Side-chain replacements in a minibinder against an actinomycete oxidoreductase

The target was a nitroreductase family deazaflavin-dependent oxidoreductase from Actinomycetes, or possibly one domain of it.

Target sequence: MFDGTRARRSPSPMARTRWHPPERFFNAANRLVRPLLRSRLHPLVSGRLMLLTYEGAKSGRTFAIPVAYYRPAPGEVWAFGARTGWMSNFRNRRTVRLRLRGREVRAEATAVEDREEVARLLEELVQRKGPGAIRDPFVGFPRDRHPTHEEAVAAADRVRIARFHLSAKR

Starting binder sequence: SREMAEAFLSALRSEFRELSREYLRELKEKAASGAPLTEMERDLLEIYAGMTEEEFIEFLVEEAFEEFRSAIQVVVEALAEA

Here is the predicted structure of the unmutated complex.
Amino acid sequence: MFDGTRARRSPSPMARTRWHPPERFFNAANRLVRPLLRSRLHPLVSGRLMLLTYEGAKSGRTFAIPVAYYRPAPGEVWAFGARTGWMSNFRNRRTVRLRLRGREVRAEATAVEDREEVARLLEELVQRKGPGAIRDPFVGFPRDRHPTHEEAVAAADRVRIARFHLSAKR
Amino acid sequence: SREMAEAFLSALRSEFRELSREYLRELKEKAASGAPLTEMERDLLEIYAGMTEEEFIEFLVEEAFEEFRSAIQVVVEALAEA
Repeated sequence: MFDGTRARRSPSPMARTRWHPPERFFNAANRLVRPLLRSRLHPLVSGRLMLLTYEGAKSGRTFAIPVAYYRPAPGEVWAFGARTGWMSNFRNRRTVRLRLRGREVRAEATAVEDREEVARLLEELVQRKGPGAIRDPFVGFPRDRHPTHEEAVAAADRVRIARFHLSAKR
Repeated sequence: SREMAEAFLSALRSEFRELSREYLRELKEKAASGAPLTEMERDLLEIYAGMTEEEFIEFLVEEAFEEFRSAIQVVVEALAEA
């Protein structure tokens, strides 16, 4: 149970420029998550959590962040995030590295920012995989029934999708 | 176990709280210095003006939790089931 996460958040700061925590917050999260992904406990999380490594567009620095992921189709991975934050680094297509289930793979990453396309993709994933397929708290879909179209459109106001197409190995 | 999940959340919250205190200190120092502020920094100071310091620190902690909400949920669910 998250401490006051979903039901108690103020929407007002969300309607303005959303705060993006500085790098040290990402480092702290990584300090707690990386040991789990590298330990004997990794099977508990590695099917749902990956490390995304990318170069910051402005700084050129390498960032590694833990993100929940979904596999809508072979060779394709999705992650959900706020409209801003780390997602903003993928408005243009770029190559990233993913650590998936203990293996490093390269992928082409692009953020889907069009509201109608986001809503369509969310609906498509649930139709394909069934109710409960999307467990992401940003999306907020019911776990026991298909979302309505209105729920998908509402989610698309809050969430963006990063699409990762995994590279063929050489 | 639920105990492991709660320990993870407690550790993460503690880290974020300390970092949020540091961030607020830095934000106030930058504002007082007259250095140019980003749009985000100006928005945060506007929010802070309507809150106590402790309320603002909690606001930042919750915003940080939002950034990692999907990952946190995965970890918490996995640890609770272990």

All structures were modelled, and effects on binding were predicted by rating those models rather than measured.

In round 1, Q73F in the binder's third helix came out ahead in the prediction and was carried into the parent sequence. Q73 had rested on target P137, whereas F73 covered both P137 and R135. An aromatic ring plausibly suited the proline and the arginine's aliphatic stem, although the pose also shifted and changed contacts elsewhere.

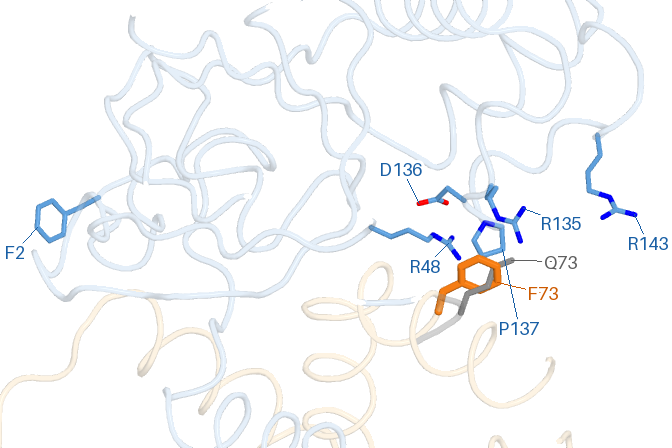
Q73F near target R135, D136 and P137, with the old side chain gray, the new one orange and target residues blue. The close-ups each come from a single predicted structure, whose polar contacts are dashed; only those that persist from model to model count as bonds in the text.

Round 2, V74A, was far inferior by the score. V74 had nestled against target V45, R48 and L49, and alanine no longer reached V45, probably leaving this largely nonpolar site underfilled.

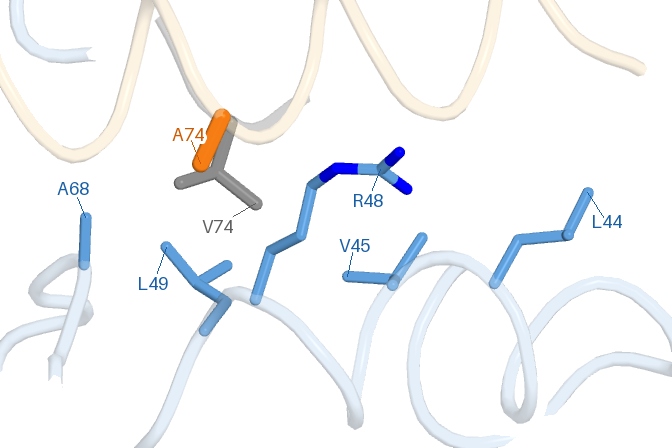
V74A beside target V45, R48 and L49.

E63D+R69L came out behind in round 3. The shorter D63 still touched target W19 but lost the salt bridge to R18. L69 lay against target P137 and F138, without arginine's contact with A82 or its hydrogen bond to the R158 backbone. Either lost polar interaction could have mattered.

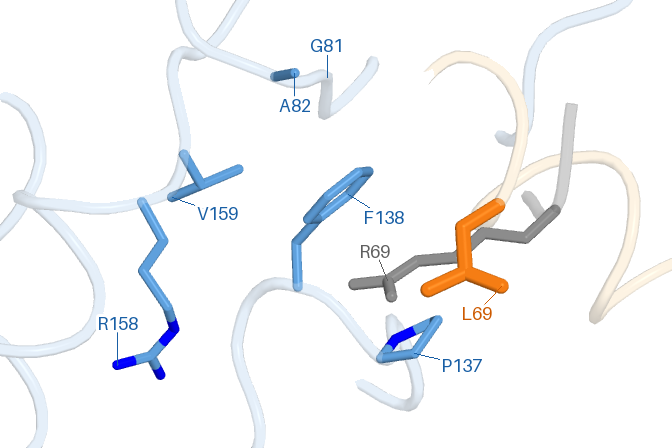
R69L among target A82, P137, F138 and R158.

In round 4, L19T+E66Q was predicted to be harmful. T19, in the first helix, kept leucine's target partners R24 and F25 but offered less nonpolar surface. E66 had leaned on target A82, while Q66 only grazed F138. The two effects could not be separated.

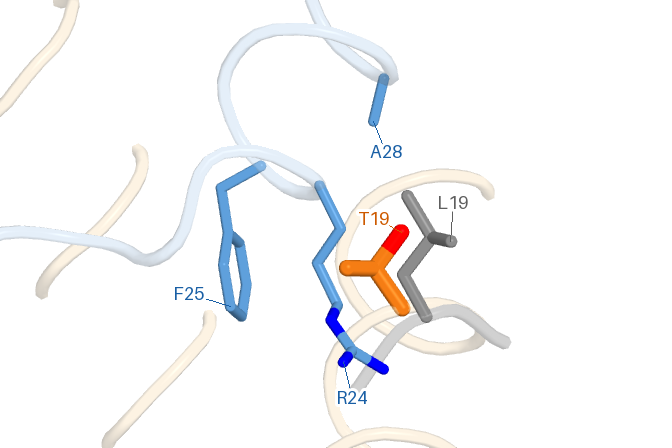
L19T next to target R24, F25 and A28.

Round 5 introduced A11V+R69E, which came out far behind. Binder position 11 touched target L32 both before and after. E69 kept only target F138, giving up A82 and the R158 backbone bond. Glutamate cannot donate a hydrogen bond to a carbonyl as arginine can, a possible cause, although A11V was not tested alone.

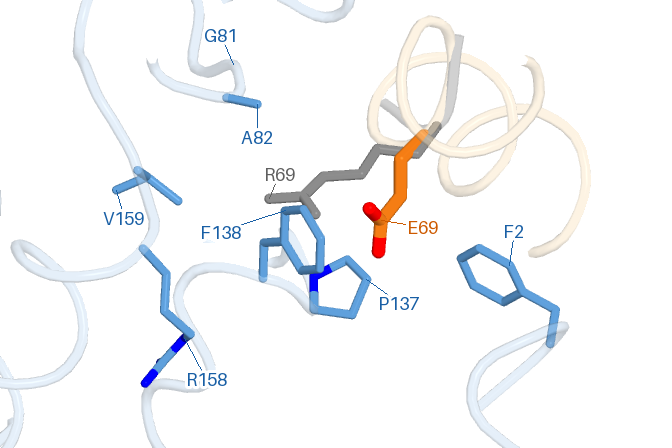
R69E with target A82, F138 and R158.

E66Y+V74A, in round 6, was inferior by the score. Y66 added target F138 to the existing A82 contact, while A74 lost V45 and scarcely reached R48, L49 and A68. The predicted penalty was milder than for V74A alone, but the pair still fell short of the parent sequence.

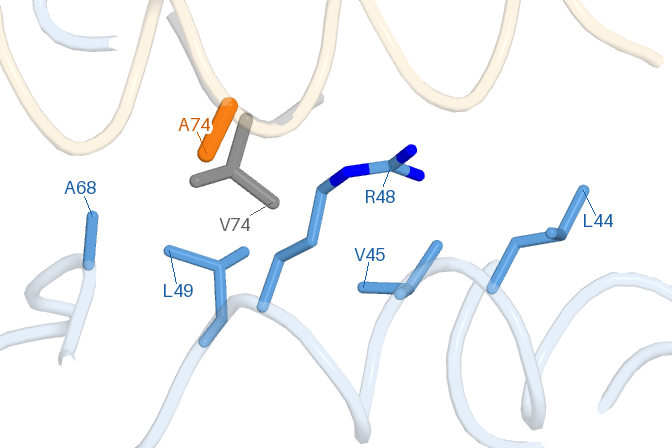
V74A facing target V45, R48, L49 and A68.

In round 7, A78P was predicted to be very harmful. Proline kept alanine's contact with target L44 and added V45, but the pose moved. Because proline lacks the amide hydrogen that a helix needs, strain in the binder's third helix was a likely explanation.

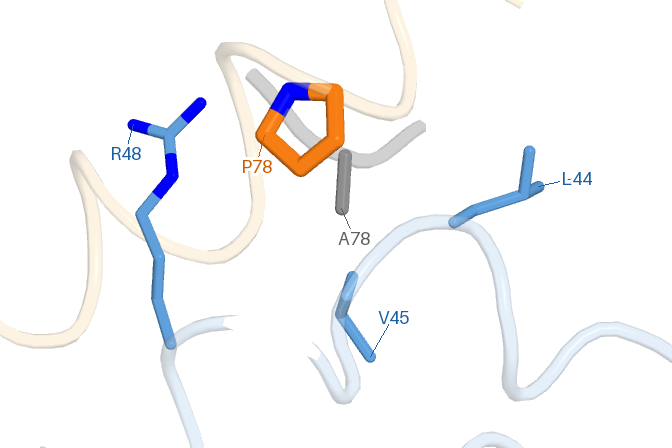
A78P near target L44 and V45, with the old binder laid onto the new pose.

V74Q fell far behind in the prediction in round 8. Glutamine left valine's site at target V45, R48 and L49, instead touching A68 and hydrogen bonding to Y70 in a shifted pose. Together with V74A, this suggested that the site needed a nonpolar group large enough to fill it.

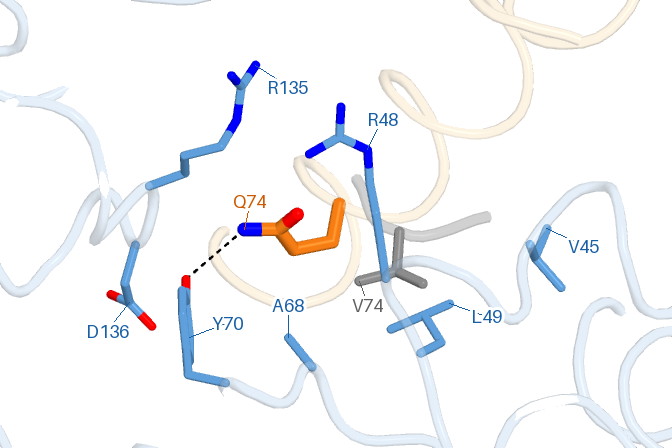
V74Q with target V45, R48, L49, A68 and Y70.

Round 9, E77I, was far inferior by the score. E77 had formed salt bridges with target R48 and R135, which isoleucine only brushed. Other contacts were unchanged, pointing to the lost negative charge as the cause.

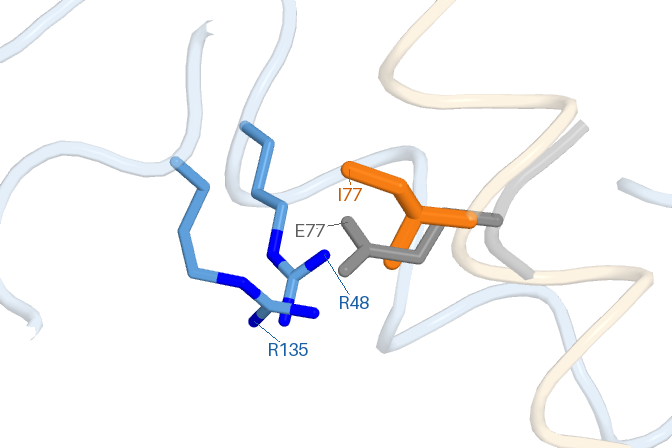
E77I beside target R48 and R135.

In round 10, M40E in the second helix was predicted to be helpful and joined Q73F in the parent sequence. Methionine had lain against target T17 and W19. Glutamate kept W19 and added a hydrogen bond to the H20 backbone and a salt bridge to R61, so an acid appeared to make better use of this partly polar patch.

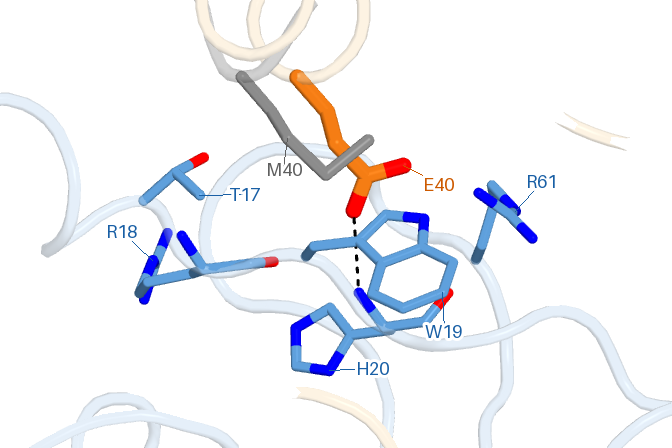
M40E among target T17, W19, H20 and R61.

E66Y alone came out far behind in round 11. Tyrosine exchanged target A82 for A7 and F138, while the salt bridges from binder E39 to target K58 and from binder E40 to target R61 disappeared. Added bulk or lost charge may have altered how the binder sat.

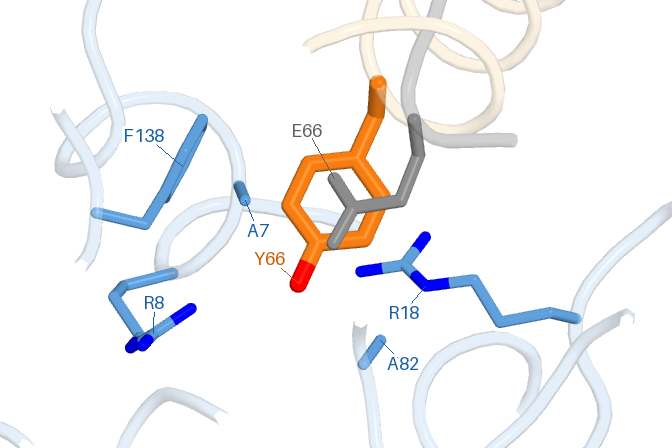
E66Y near target A7, A82 and F138.

Round 12, R69Q, was predicted to be strongly harmful. In this parent sequence, R69 touched target G81, A82 and F138 and hydrogen bonded to the G81 backbone. Glutamine kept only F138. Like leucine and glutamate, it seemed too short to reproduce arginine's bond to the target backbone.

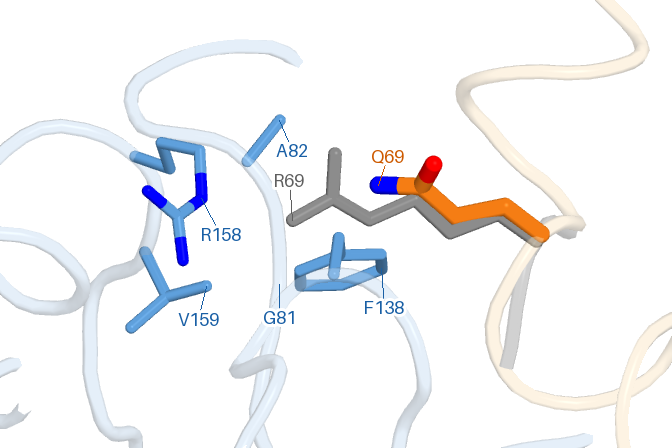
R69Q facing target G81, A82 and F138.

In round 13, F16W+E66Y was inferior by the score. W16 kept phenylalanine's contact with target F25 and added a hydrogen bond to its backbone, while Y66 stayed on target A82. The deficit was smaller than with E66Y alone, hinting that tryptophan partly compensated.

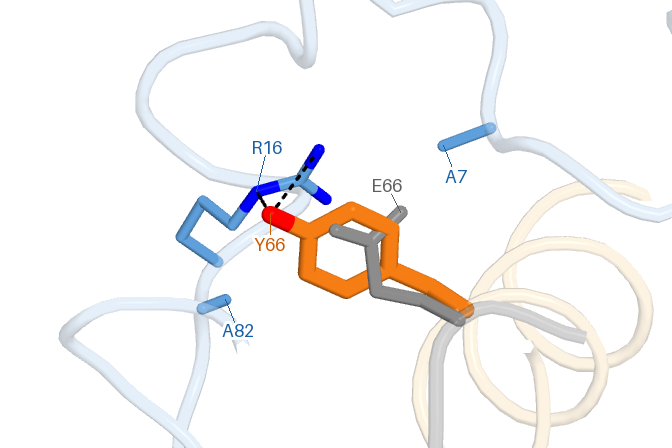
E66Y with target A7, R16 and A82.

D43E+E66Y came out far behind in round 14. Either acid at binder position 43 made only marginal contact with target T17, and Y66 added target F138 to A82. The salt bridges to target K58 and R61 vanished as in round 11, so E66Y could have accounted for the result.

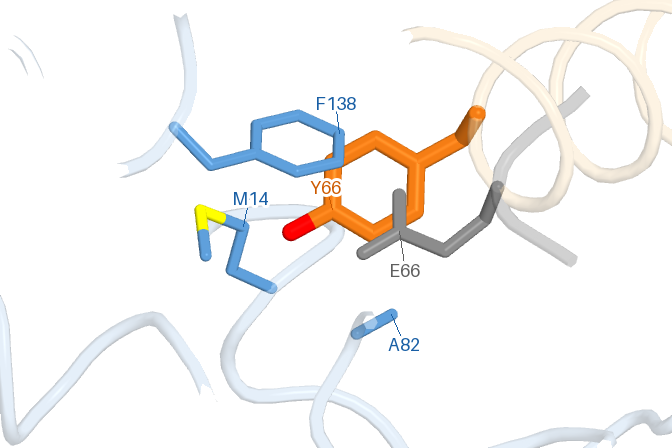
E66Y beside target M14, A82 and F138.

In round 15, E6R+F16W was superior by the score, and both replacements entered the parent sequence. Binder position 6 had no stable target contact before or after. W16 again lay on target F25 and gained a backbone hydrogen bond, which its indole NH can supply and phenylalanine's ring cannot. This was the visible interface gain, but neither replacement was tested alone, and E6R may have contributed indirectly.

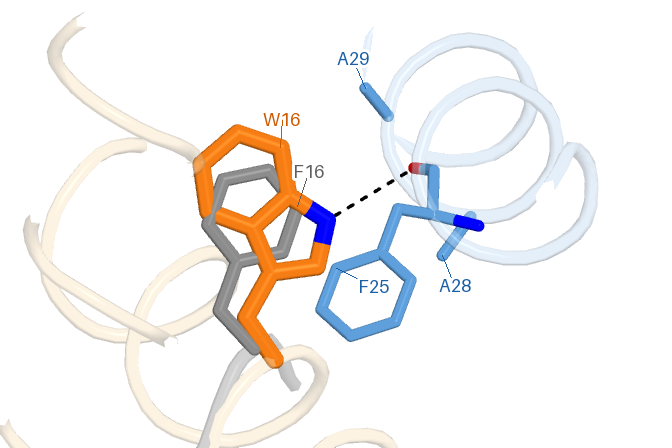
F16W next to target F25, A28 and A29.

Round 16, E77W, was predicted to be harmful. Glutamate had paired with target R48, R135 and R143, whereas tryptophan only skimmed the first two. As with isoleucine, nonpolar bulk apparently could not stand in for charge.

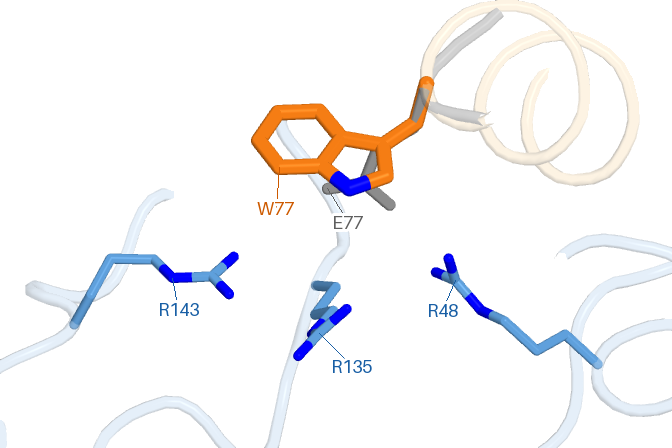
E77W near target R48, R135 and R143.

In round 17, L60H+L79D was far inferior by the score. The two leucines had rested on target W19 and L36, respectively. The variant could not be placed reliably, so its contacts were unknown. Polar groups at these hydrophobic sites may have disrupted the interface or the binder's fold, and neither replacement could be singled out.

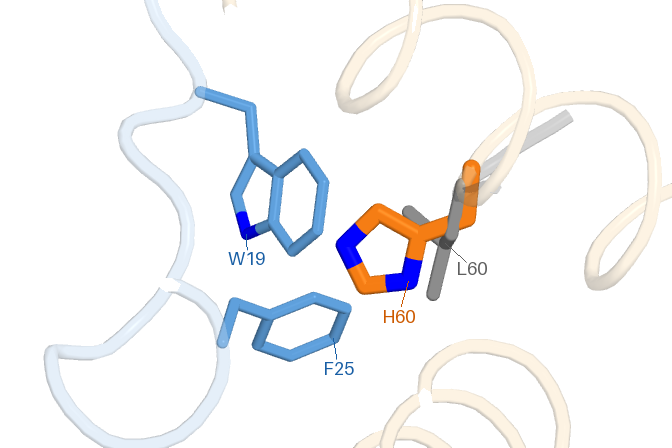
L60H by target W19 and F25, with the variant laid onto the earlier design's pose.

The best design overall was E6R+F16W+M40E+Q73F, which came out far ahead of the starting binder in the prediction and had a confidently modelled interface.

Final binder sequence: SREMARAFLSALRSEWRELSREYLRELKEKAASGAPLTEEERDLLEIYAGMTEEEFIEFLVEEAFEEFRSAIFVVVEALAEA

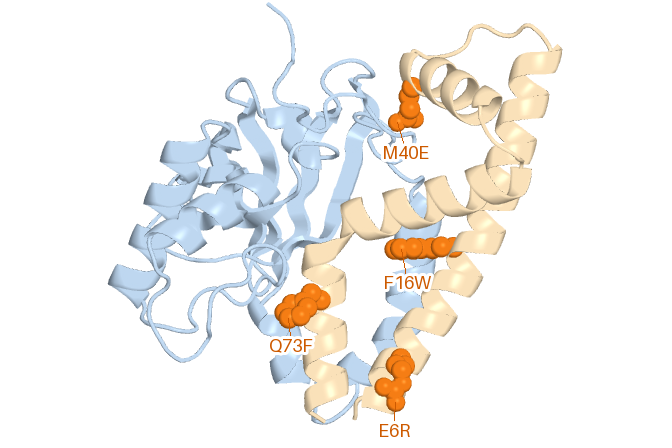
The final complex, with the target pale blue, the binder pale orange and side chains that differ from the start as orange spheres.

Overall, the predictions favored a hydrophobic contact surface supported by well-placed charges. Single replacements gave the clearest evidence, supporting an aromatic ring at binder position 73 over target R135 and P137, and a medium-sized nonpolar residue at 74 against target V45, R48 and L49. They also supported glutamate at 40 beside target W19 and H20, an acid at 77 among target R48, R135 and R143, and arginine at 69 reaching the target backbone near G81. Paired replacements gave weaker support for W16 and L19 on target F25, L60 on target W19, L79 on target L36, and E63 near the target's R16 and R18.

The predictions disfavored shrinking binder V74 or making it polar, removing the charge of E77, shortening R69, and placing tyrosine at 66 or proline at 78. A new contact was not enough on its own, since Y66, Q74 and P78 each reached new target residues and still came out behind.